Substitutions in an antibody Fv directed at a bacterial TfoX N-terminal domain-containing protein

Target sequence: MTHSEILADRIRQALAHLFSVKEQKMIGGHSFMVNGKLCVGVYGSGDMLLRCDPKETDELLTRKGARWAEMNGKPMAKGWVLISSEGLTSQKDFDDWIGVALDFNRKRSQ

Starting antibody: VH: EVQLLESGGGLVQPGGSLRLSCAASGFTFRLHPMSWVRQAPGKGLEWVSTIIRYGYFAYDAESVKGRFTISRDNSKNTLYLQMNSLRAEDTAVYYCAKEQEIRTGGRYSEALGPWGQGTLVTVSS VL: QSALTQPRSVSGSPGQSVTISCTGTRSDIGGYNDLSWYQQHPGKAPKVIIYDVSNRPSGVPDRFSGSKSGNTASLTISGLQAEDEADYYCSADGDKNWLFGGGTKVTVL

Predicted structure:
């Protein structure tokens, strides 16, 4: 399995208990939609892309493996974070990032 | 300054229940993992339970799994430990601890701290 | 069962050096697990004195140093002082848990 396929499987397992999850494969990525909204995805060769609260982005970027997500060579707006494999090594670290994405997804579904 | 204040300890009979609380201040509580660590009288430190930021996942030591439940109320900046089916070997001072993130030369690492003062739980007939 | 093994006690005279070992498995110490050391004086909460094997938090004297070789970490206290008399614990940040050693009492003679 590729690095991206392994990460997608980890995400799928972490979200398996949720009711309304839909996967979408795209050129260059793999997205997990929760309640009809982008929650988390696999980007590039195996980085996790996630949506988060824009107000919390600066603090989240201080965490291991976190960096600004980019589009067309430019940093995306606050509310997007890209996590390298370094930041997803332990199960605790991986679950922590999934929690960030789920928390924001919950806020948007209200 | 980060402050953690545990409460809810006391004397309880075997099979009983207690709920510990830890009031937190001086940091953005919801964004940090929190842990309970206990220390039996005259003994060493034993990790009990950890809850990640926001609270979607939690992990328990095998010795307490199924009996203790860690939780957090992020609107009240408060960490909890619900202890059920208590046994004599659960007698200990229970510490609340924040996970501290430390960056050195671009390297990121984690340690437990600061810790609260602890609250004593005594399980005795 | 991923216990970290420490000696029960070590002792030294003021000005001497003492070293405390902490031995685990490859998955506990030899891999990616962060390794830290905690000092605890009687009746007090623990405090971190070494993180990431060898780094000191601000305010911790430079006589405290840490190292790792294979599956064994070491804490060295040089220039031992009376205030260093305490219990010392190693700890590793595991996959789903925190591991602690059994603790070492340092006695200053």
């Amino acid at each position: 399995m590729t690095h991206s396929e392994i990460l997608a499987d980890r995400i799928r397992q972490a979200l398996a208990h949720l009711f309304s999850v839909k996967e979408q494969k795209m050129i260059g990525g793999h997205s997990f939609m929760v309640n009809g909204k982008l929650c988390v995805g696999v980007y590039g060769s195996g980085d996790m892309l996630l949506r988060c609260d824009p107000k919390e982005t600066d603090e989240l970027l201080t965490r291991k493996g976190a960096r600004w997500a980019e589009m067309n060579g430019k940093p995306m707006a606050k509310g997007w974070v890209l996590i390298s494999s370094e930041g997803l090594t332990s199960q605790k670290d991986f679950d922590d990032w999934i929690g960030v994405a789920l928390d924001f997804n919950r806020k948007r579904s209200q | 300054e980060v402050q953690l204040l545990e409460s809810g300890g006391g004397l309880v009979q075997p099979g009983g229940s207690l709920r510990l609380s830890c009031a937190a201040s001086g940091f953005t509580f919801r964004l940090h993992p929190m842990s309970w660590v206990r220390q039996a009288p005259g003994k060493g430190l034993e990790w009990v339970s950890t809850i990640i930021r926001y609270g979607y996942f939690a992990y328990d030591a095998e010795s307490v799994k199924g009996r203790f439940t860690i939780s957090r109320d992020n609107s009240k900046n408060t960490l909890y430990l619900q202890m059920n089916s208590l046994r004599a070997e659960d007698t200990a001072v229970y510490y609340c601890a924040k996970e501290q993130e430390i960056r050195t030369g671009g390297r990121y690492s984690e340690a437990l701290g600061p810790w609260g003062q602890g609250t004593l739980v005594t399980v005795s007939s | 069962q991923s216990a970290l093994t420490q000696p029960r006690s070590v002792s030294g005279s003021p000005g001497q050096s003492v070293t405390i070992s902490c031995t685990g498995t490859r998955s506990d110490i030899g891999g990616y697990n962060d390794l830290s050391w905690y000092q605890q004086h009687p009746g007090k909460a623990p405090k971190v004195i070494i993180y990431d094997v060898s780094n000191r938090p601000s305010g911790v004297p430079d006589r405290f140093s840490g190292s790792k070789s294979g599956n064994t970490a070491s804490l060295t206290i040089s220039g031992l002082q009376a205030e260093d008399e305490a219990d010392y614990y190693c700890s590793a940040d595991g996959d789903k848990n925190w591991l602690f050693g059994g603790g070492t009492k340092v006695t200053v003679l």

Residues are numbered sequentially along each chain. Every structure and binding effect described here is a computational prediction, not a measurement.

The site is mostly helical and rich in acids. Heavy CDR-H1 faces target Glu56 and Glu59, while CDR-H2 lies along the target helix carrying Asp95, Asp96, Ile98, Gly99, Val100, Leu102, Asp103 and Arg106. CDR-H3 meets the target loop at Arg63 and Lys64, and light CDR-L3 meets target Gln91 and Lys92.

Design 1 combines light Y32V, G94Q and K96F, which together are predicted to weaken binding. Light Tyr32 and Gly94 only graze target Thr89 and Lys92, respectively, and light Lys96 rests against target Gln91. The variant has no reliable pose, so its contacts cannot be read and no single substitution can be blamed. The starting antibody remains the running best.

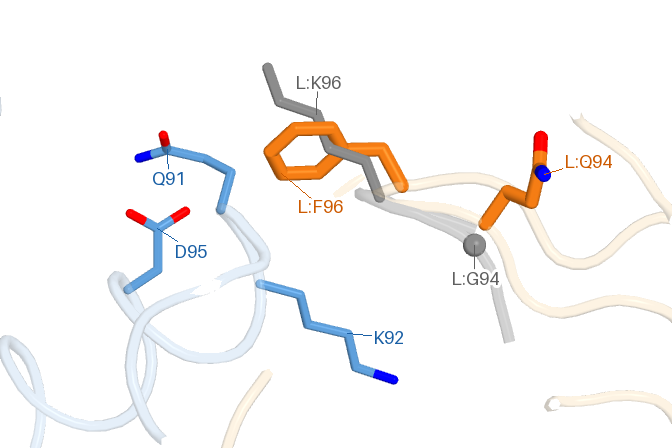
Light K96F and G94Q near target Gln91, Lys92 and Asp95, with old side chains gray, new ones orange and target residues blue. Dashes in these pictures mark polar contacts in a single prediction; the discussion ignores those that don't recur across predictions.

With heavy P33M in place, design 2 is predicted to bind the target better. Heavy Pro33 has no consistent contact, whereas methionine reaches target Lys92 and Asp96. Its long, flexible side chain probably fills unused space against them. That seems to outweigh the loss of hydrogen bonds from heavy Tyr56 to target Arg106 and from the light Asn97 backbone to target Lys92. This becomes the running best.

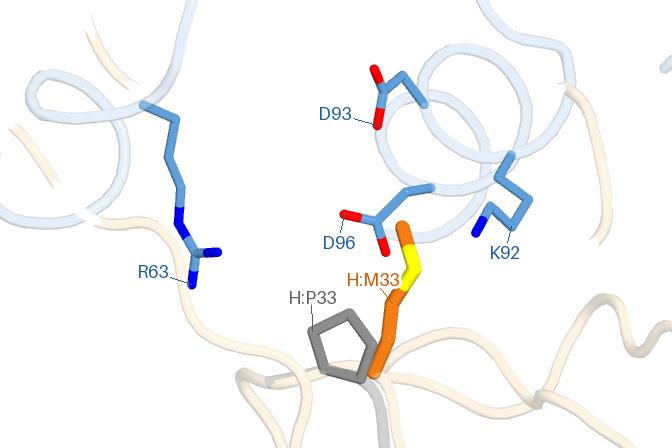
Heavy P33M with target Arg63, Lys92, Asp93 and Asp96.

Under heavy L31R, in design 3, predicted affinity goes up sharply. Heavy Leu31 lies against target Glu59, and its backbone hydrogen-bonds to target Arg63. Arginine gives up that bond but keeps the Glu59 contact and forms a salt bridge with target Glu56. Heavy Arg53 also gains a bridge to Glu59, and heavy Tyr56 recovers its bond to target Arg106, although heavy Tyr54 loses its bond to Glu56 and heavy Glu101 no longer presses on Arg63. A positive side chain likely suits these two glutamates better than a hydrocarbon does. Arg31 joins Met33 in the running best.

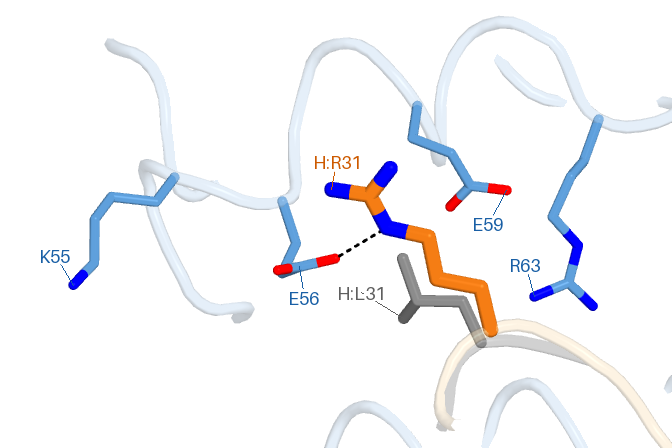
Heavy L31R with target Lys55, Glu56, Glu59 and Arg63.

Design 4 brings together heavy Y54D, heavy F57D and light D95Y, and in this model appears much worse at binding. In the running best, heavy Tyr54 covers target Val100 and Asp103, heavy Phe57 covers target Asp95 and Ile98, and light Asp95 hydrogen-bonds to the backbone of target Gln91 and Lys92. No dependable pose emerges afterward. Replacing rings with carboxylates beside an acidic helix could cost packing and add repulsion, but the effects are not separated here. The set is dropped.

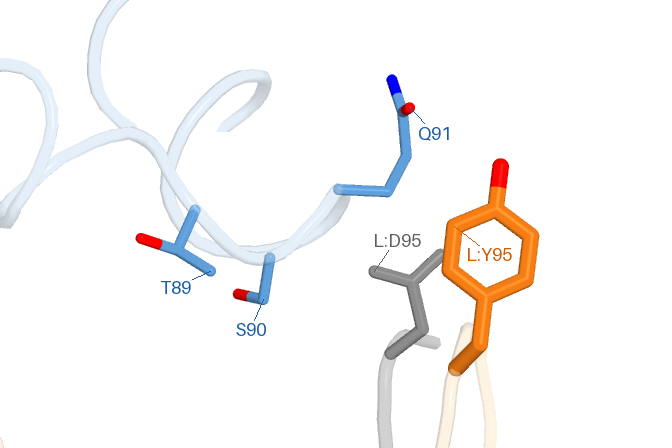
Light D95Y, laid onto the earlier design's pose, with target Thr89, Ser90 and Gln91.

In design 5, heavy Y54K leaves predicted binding about unchanged. The tyrosine's contact with target Val100 goes, while lysine lies against target Gly99 and Asp103 and forms salt bridges with Glu56 and Asp103. However, it sits near the like charge of target Lys107, heavy Arg30 and Arg31 lose their bridges to Glu56, and heavy Arg53 loses its bridge to Glu59. The added charge seems to redistribute pairings with no net benefit. Tyr54 stays.

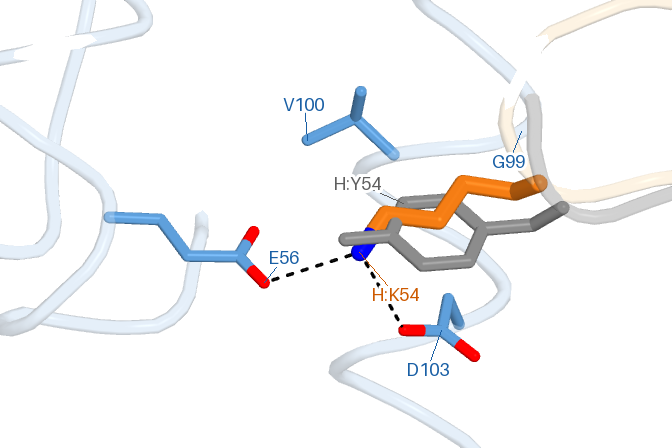
Heavy Y54K with target Glu56, Gly99, Val100 and Asp103.

With heavy Y56S, design 6 is expected to bind far worse. Heavy Tyr56 spreads over target Gly99, Leu102 and Asp103 and hydrogen-bonds to target Arg106. Serine only brushes Gly99, and heavy Arg53 also loses contact with target Val100. Glycine leaves an open patch of helix for a ring to lie on, and serine is probably too short to cover it or reach Arg106. Tyr56 is retained.

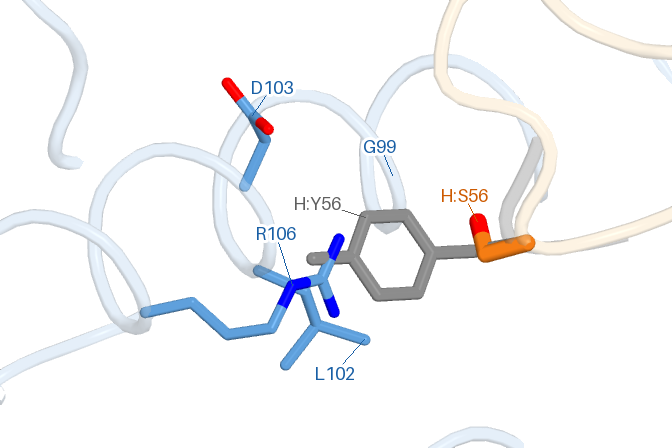
Heavy Y56S with target Gly99, Leu102, Asp103 and Arg106.

Under heavy Y59P, in design 7, computed affinity falls steeply. Heavy Tyr59 rests on target Lys92 and Asp95 and hydrogen-bonds to that aspartate. Proline has neither the ring's reach nor its hydroxyl, and may also distort the strand, though the variant's pose is too uncertain to tell. The running best is unchanged.

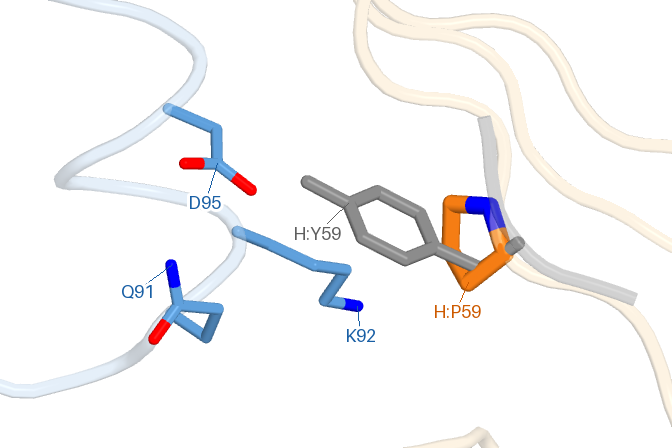
Heavy Y59P, laid onto the earlier design's pose, with target Gln91, Lys92 and Asp95.

In the model of design 8, heavy E101L appears to leave the antibody no better or worse at binding. Heavy Glu101 is by now only in light contact with target Thr62, Arg63 and Lys64, and leucine settles against Arg63. Trading a loosely engaged charge for a small nonpolar contact seems to matter little. Glu101 stays.

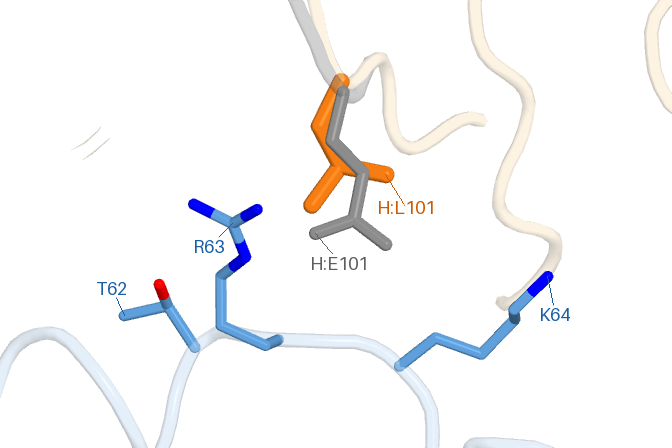
Heavy E101L with target Thr62, Arg63 and Lys64.

Design 9 carries heavy R30K, which leaves modelled binding essentially the same. Lysine makes the salt bridge to target Glu56 that arginine makes, suggesting that either long, positive side chain serves here. The running best keeps Arg30.

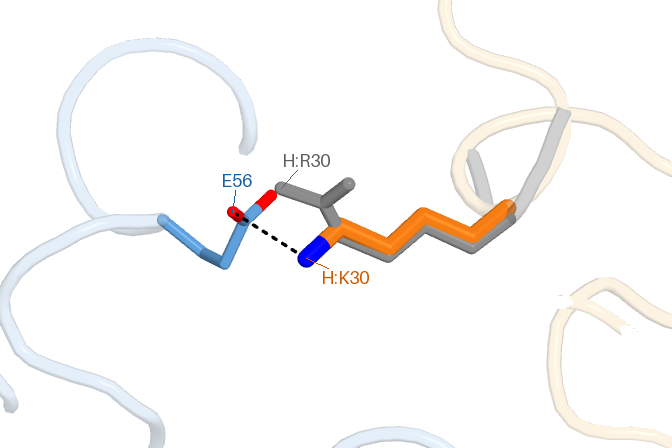
Heavy R30K with target Glu56.

With heavy Y56W, light G94W and light N97L together, design 10 is predicted to bind much worse. Tryptophan at heavy 56 still covers target Gly99, Leu102 and Asp103, and touches Arg106 without the tyrosine's hydrogen bond. Light Gly94 and Asn97 graze target Lys92, whereas their replacements make no lasting contact. Heavy Glu110 gains a salt bridge to Lys92, but light Asp95 loses its backbone bond to that residue and heavy Arg53 leaves target Val100. The added bulk may disturb the fit in either chain, and which substitution matters is unresolved. None is kept.

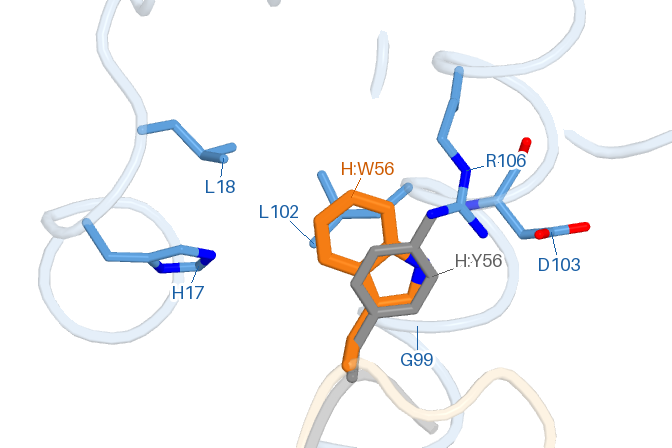
Heavy Y56W with target His17, Leu18, Gly99, Leu102, Asp103 and Arg106.

Under light D95Y alone, in design 11, predicted affinity goes down. Light Asp95 touches target Gln91, hydrogen-bonds to its backbone, and pairs backbone to backbone with target Lys92. Tyrosine lies against target Ser90 and Gln91, and the backbone pairing moves to Gln91. A small carboxylate probably suits the exposed backbone at the start of this helix better than a ring does. This loss is smaller than that of design 4, suggesting that the heavy-chain substitutions contribute there. Light Asp95 stays.

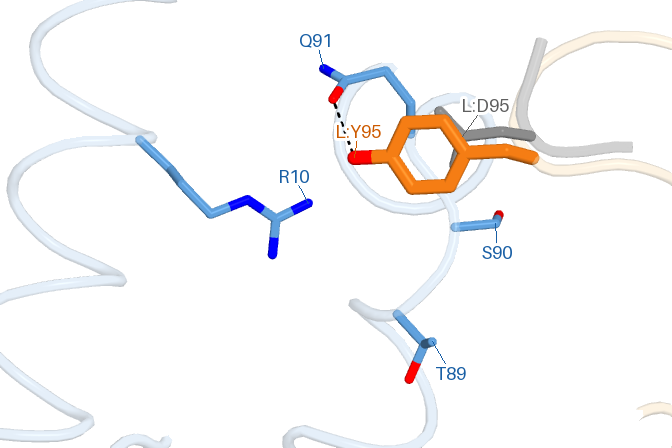
Light D95Y with target Arg10, Thr89, Ser90 and Gln91.

Design 12 combines heavy I52T, heavy E99D and light K96R, and in this model appears better at binding. Heavy Ile52 touches target Asp96, while the smaller, polar threonine touches both Asp95 and Asp96. Shortening heavy Glu99 to aspartate removes its salt bridge to target Lys92. Light Arg96 keeps the lysine's contact with target Gln91 and adds a hydrogen bond, and the backbones of light Gly94 and Asn97 gain bonds to Lys92. A better polar fit may offset the lost bridge, but the credit belongs to the set. All three enter the running best.

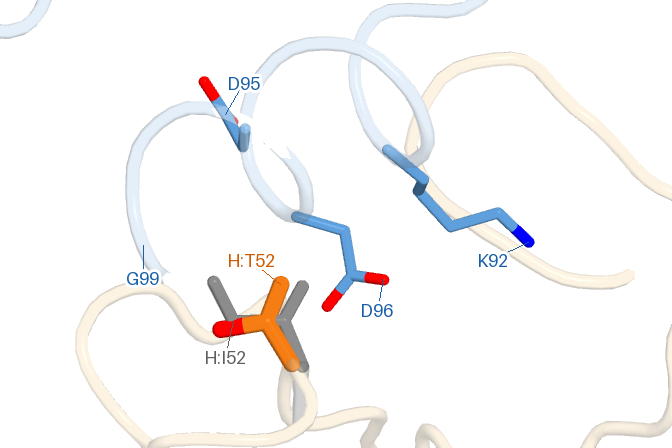
Heavy I52T with target Lys92, Asp95, Asp96 and Gly99.

In design 13, heavy Y54F, heavy F57L and light N97I are together predicted to weaken binding greatly. Beforehand, heavy Tyr54 lies on target Val100 and Asp103, heavy Phe57 on target Asp95 and Ile98, and the light Asn97 backbone bonds to target Lys92. The changes remove a hydroxyl, a ring and an amide, but with no trustworthy pose for the variant, contacts cannot explain the loss. All are discarded.

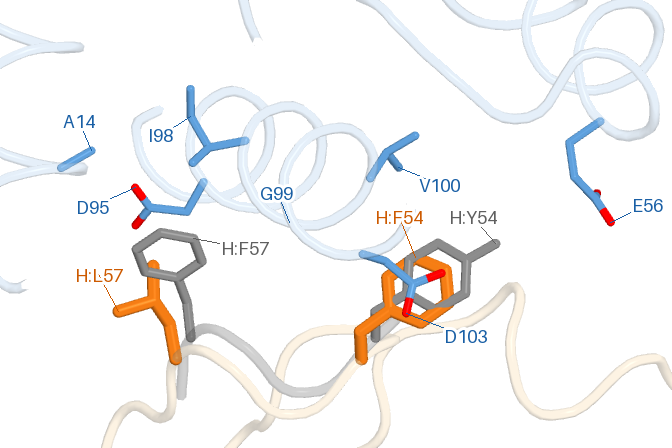
Heavy Y54F and F57L with target Ala14, Glu56, Asp95, Ile98, Gly99, Val100 and Asp103.

With heavy R31L restoring the original residue, design 14 is expected to bind far worse. Leucine keeps the contact with target Glu59 and regains the backbone bond to target Arg63, but the bridge to target Glu56 disappears. Heavy Arg53 loses its Glu59 bridge and Arg63 contact, and heavy Thr52 leaves target Asp95. A returning hydrogen bond from heavy Tyr54 to Glu56 and a bridge from heavy Glu101 to Arg63 apparently do not compensate. This mirrors design 3 and supports the value of positive charge here. Arg31 stays.

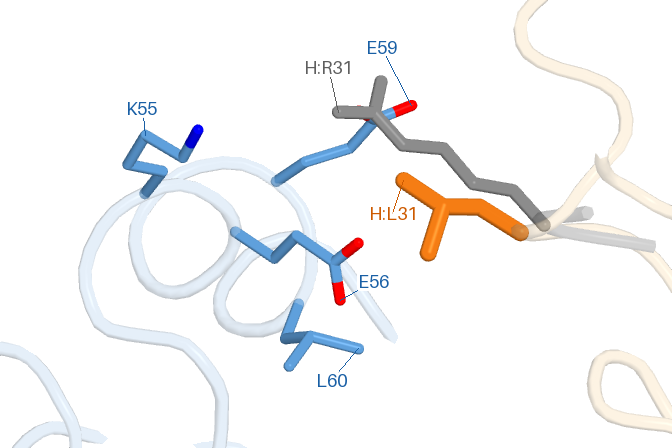
Heavy R31L with target Lys55, Glu56, Glu59 and Leu60.

Under heavy Y59R, in design 15, computed affinity drops sharply. Arginine replaces the tyrosine's hydrogen bond to target Asp95 with a salt bridge, and touches target Gln91 in place of Lys92. The whole pose shifts. Heavy Tyr54, Tyr56 and Phe57 gain contacts with target Glu56, Arg106 and Ala14, respectively, but heavy Arg30 and Arg31 lose their bridges to Glu56, and Arg31 leaves target Glu59. Taken with the proline result, this suggests that Tyr59 helps seat the antibody. It is retained.

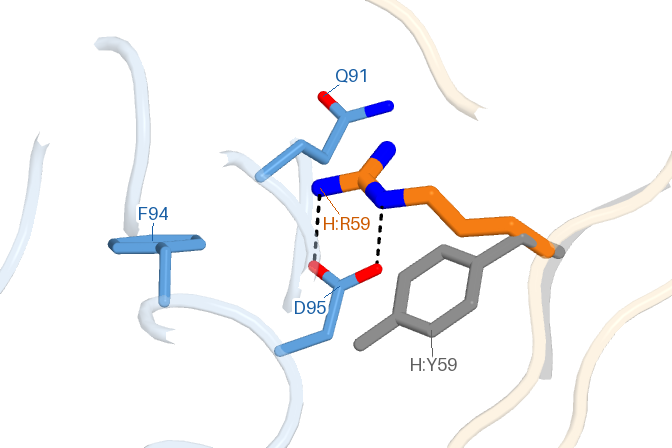
Heavy Y59R, with the old antibody laid onto the new pose, beside target Gln91, Phe94 and Asp95.

The best overall is design 12, carrying heavy L31R, P33M, I52T and E99D with light K96R. It has a confidently modelled interface and is predicted to bind far better than the starting antibody.

Its sequence: VH: EVQLLESGGGLVQPGGSLRLSCAASGFTFRRHMMSWVRQAPGKGLEWVSTITRYGYFAYDAESVKGRFTISRDNSKNTLYLQMNSLRAEDTAVYYCAKDQEIRTGGRYSEALGPWGQGTLVTVSS VL: QSALTQPRSVSGSPGQSVTISCTGTRSDIGGYNDLSWYQQHPGKAPKVIIYDVSNRPSGVPDRFSGSKSGNTASLTISGLQAEDEADYYCSADGDRNWLFGGGTKVTVL

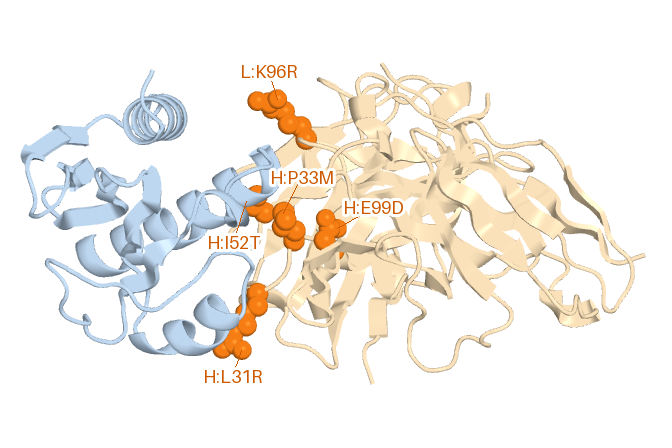
The whole final complex, with the target pale blue, the antibody pale orange and side chains that differ from the start as orange spheres.

For this target, the predictions favor positive side chains facing Glu56 and Glu59: arginine at heavy 31 above all, arginine or lysine at heavy 30, and heavy Arg53 reaching both Glu59 and Asp96. Along the target helix from Lys92 to Arg106, they favor methionine at heavy 33 and tyrosines at heavy 56 and 59, which combine broad packing with hydrogen bonds. At target Gln91 and Lys92, they favor light Asp95 and its backbone contacts. Heavy Thr52, heavy Asp99 and light Arg96 are supported only as a group, and heavy Phe57 is never tested alone. Heavy 54 tolerates lysine and heavy 101 tolerates leucine, without gain.

The predictions argue against leucine at heavy 31, serine at heavy 56, proline or arginine at heavy 59, and tyrosine at light 95. Combinations that strip the CDR-H2 rings or put hydrophobic residues into CDR-L3 also fare poorly. Even on this acidic surface, a new salt bridge seems to help only when the surrounding charge pairs and the pose survive it.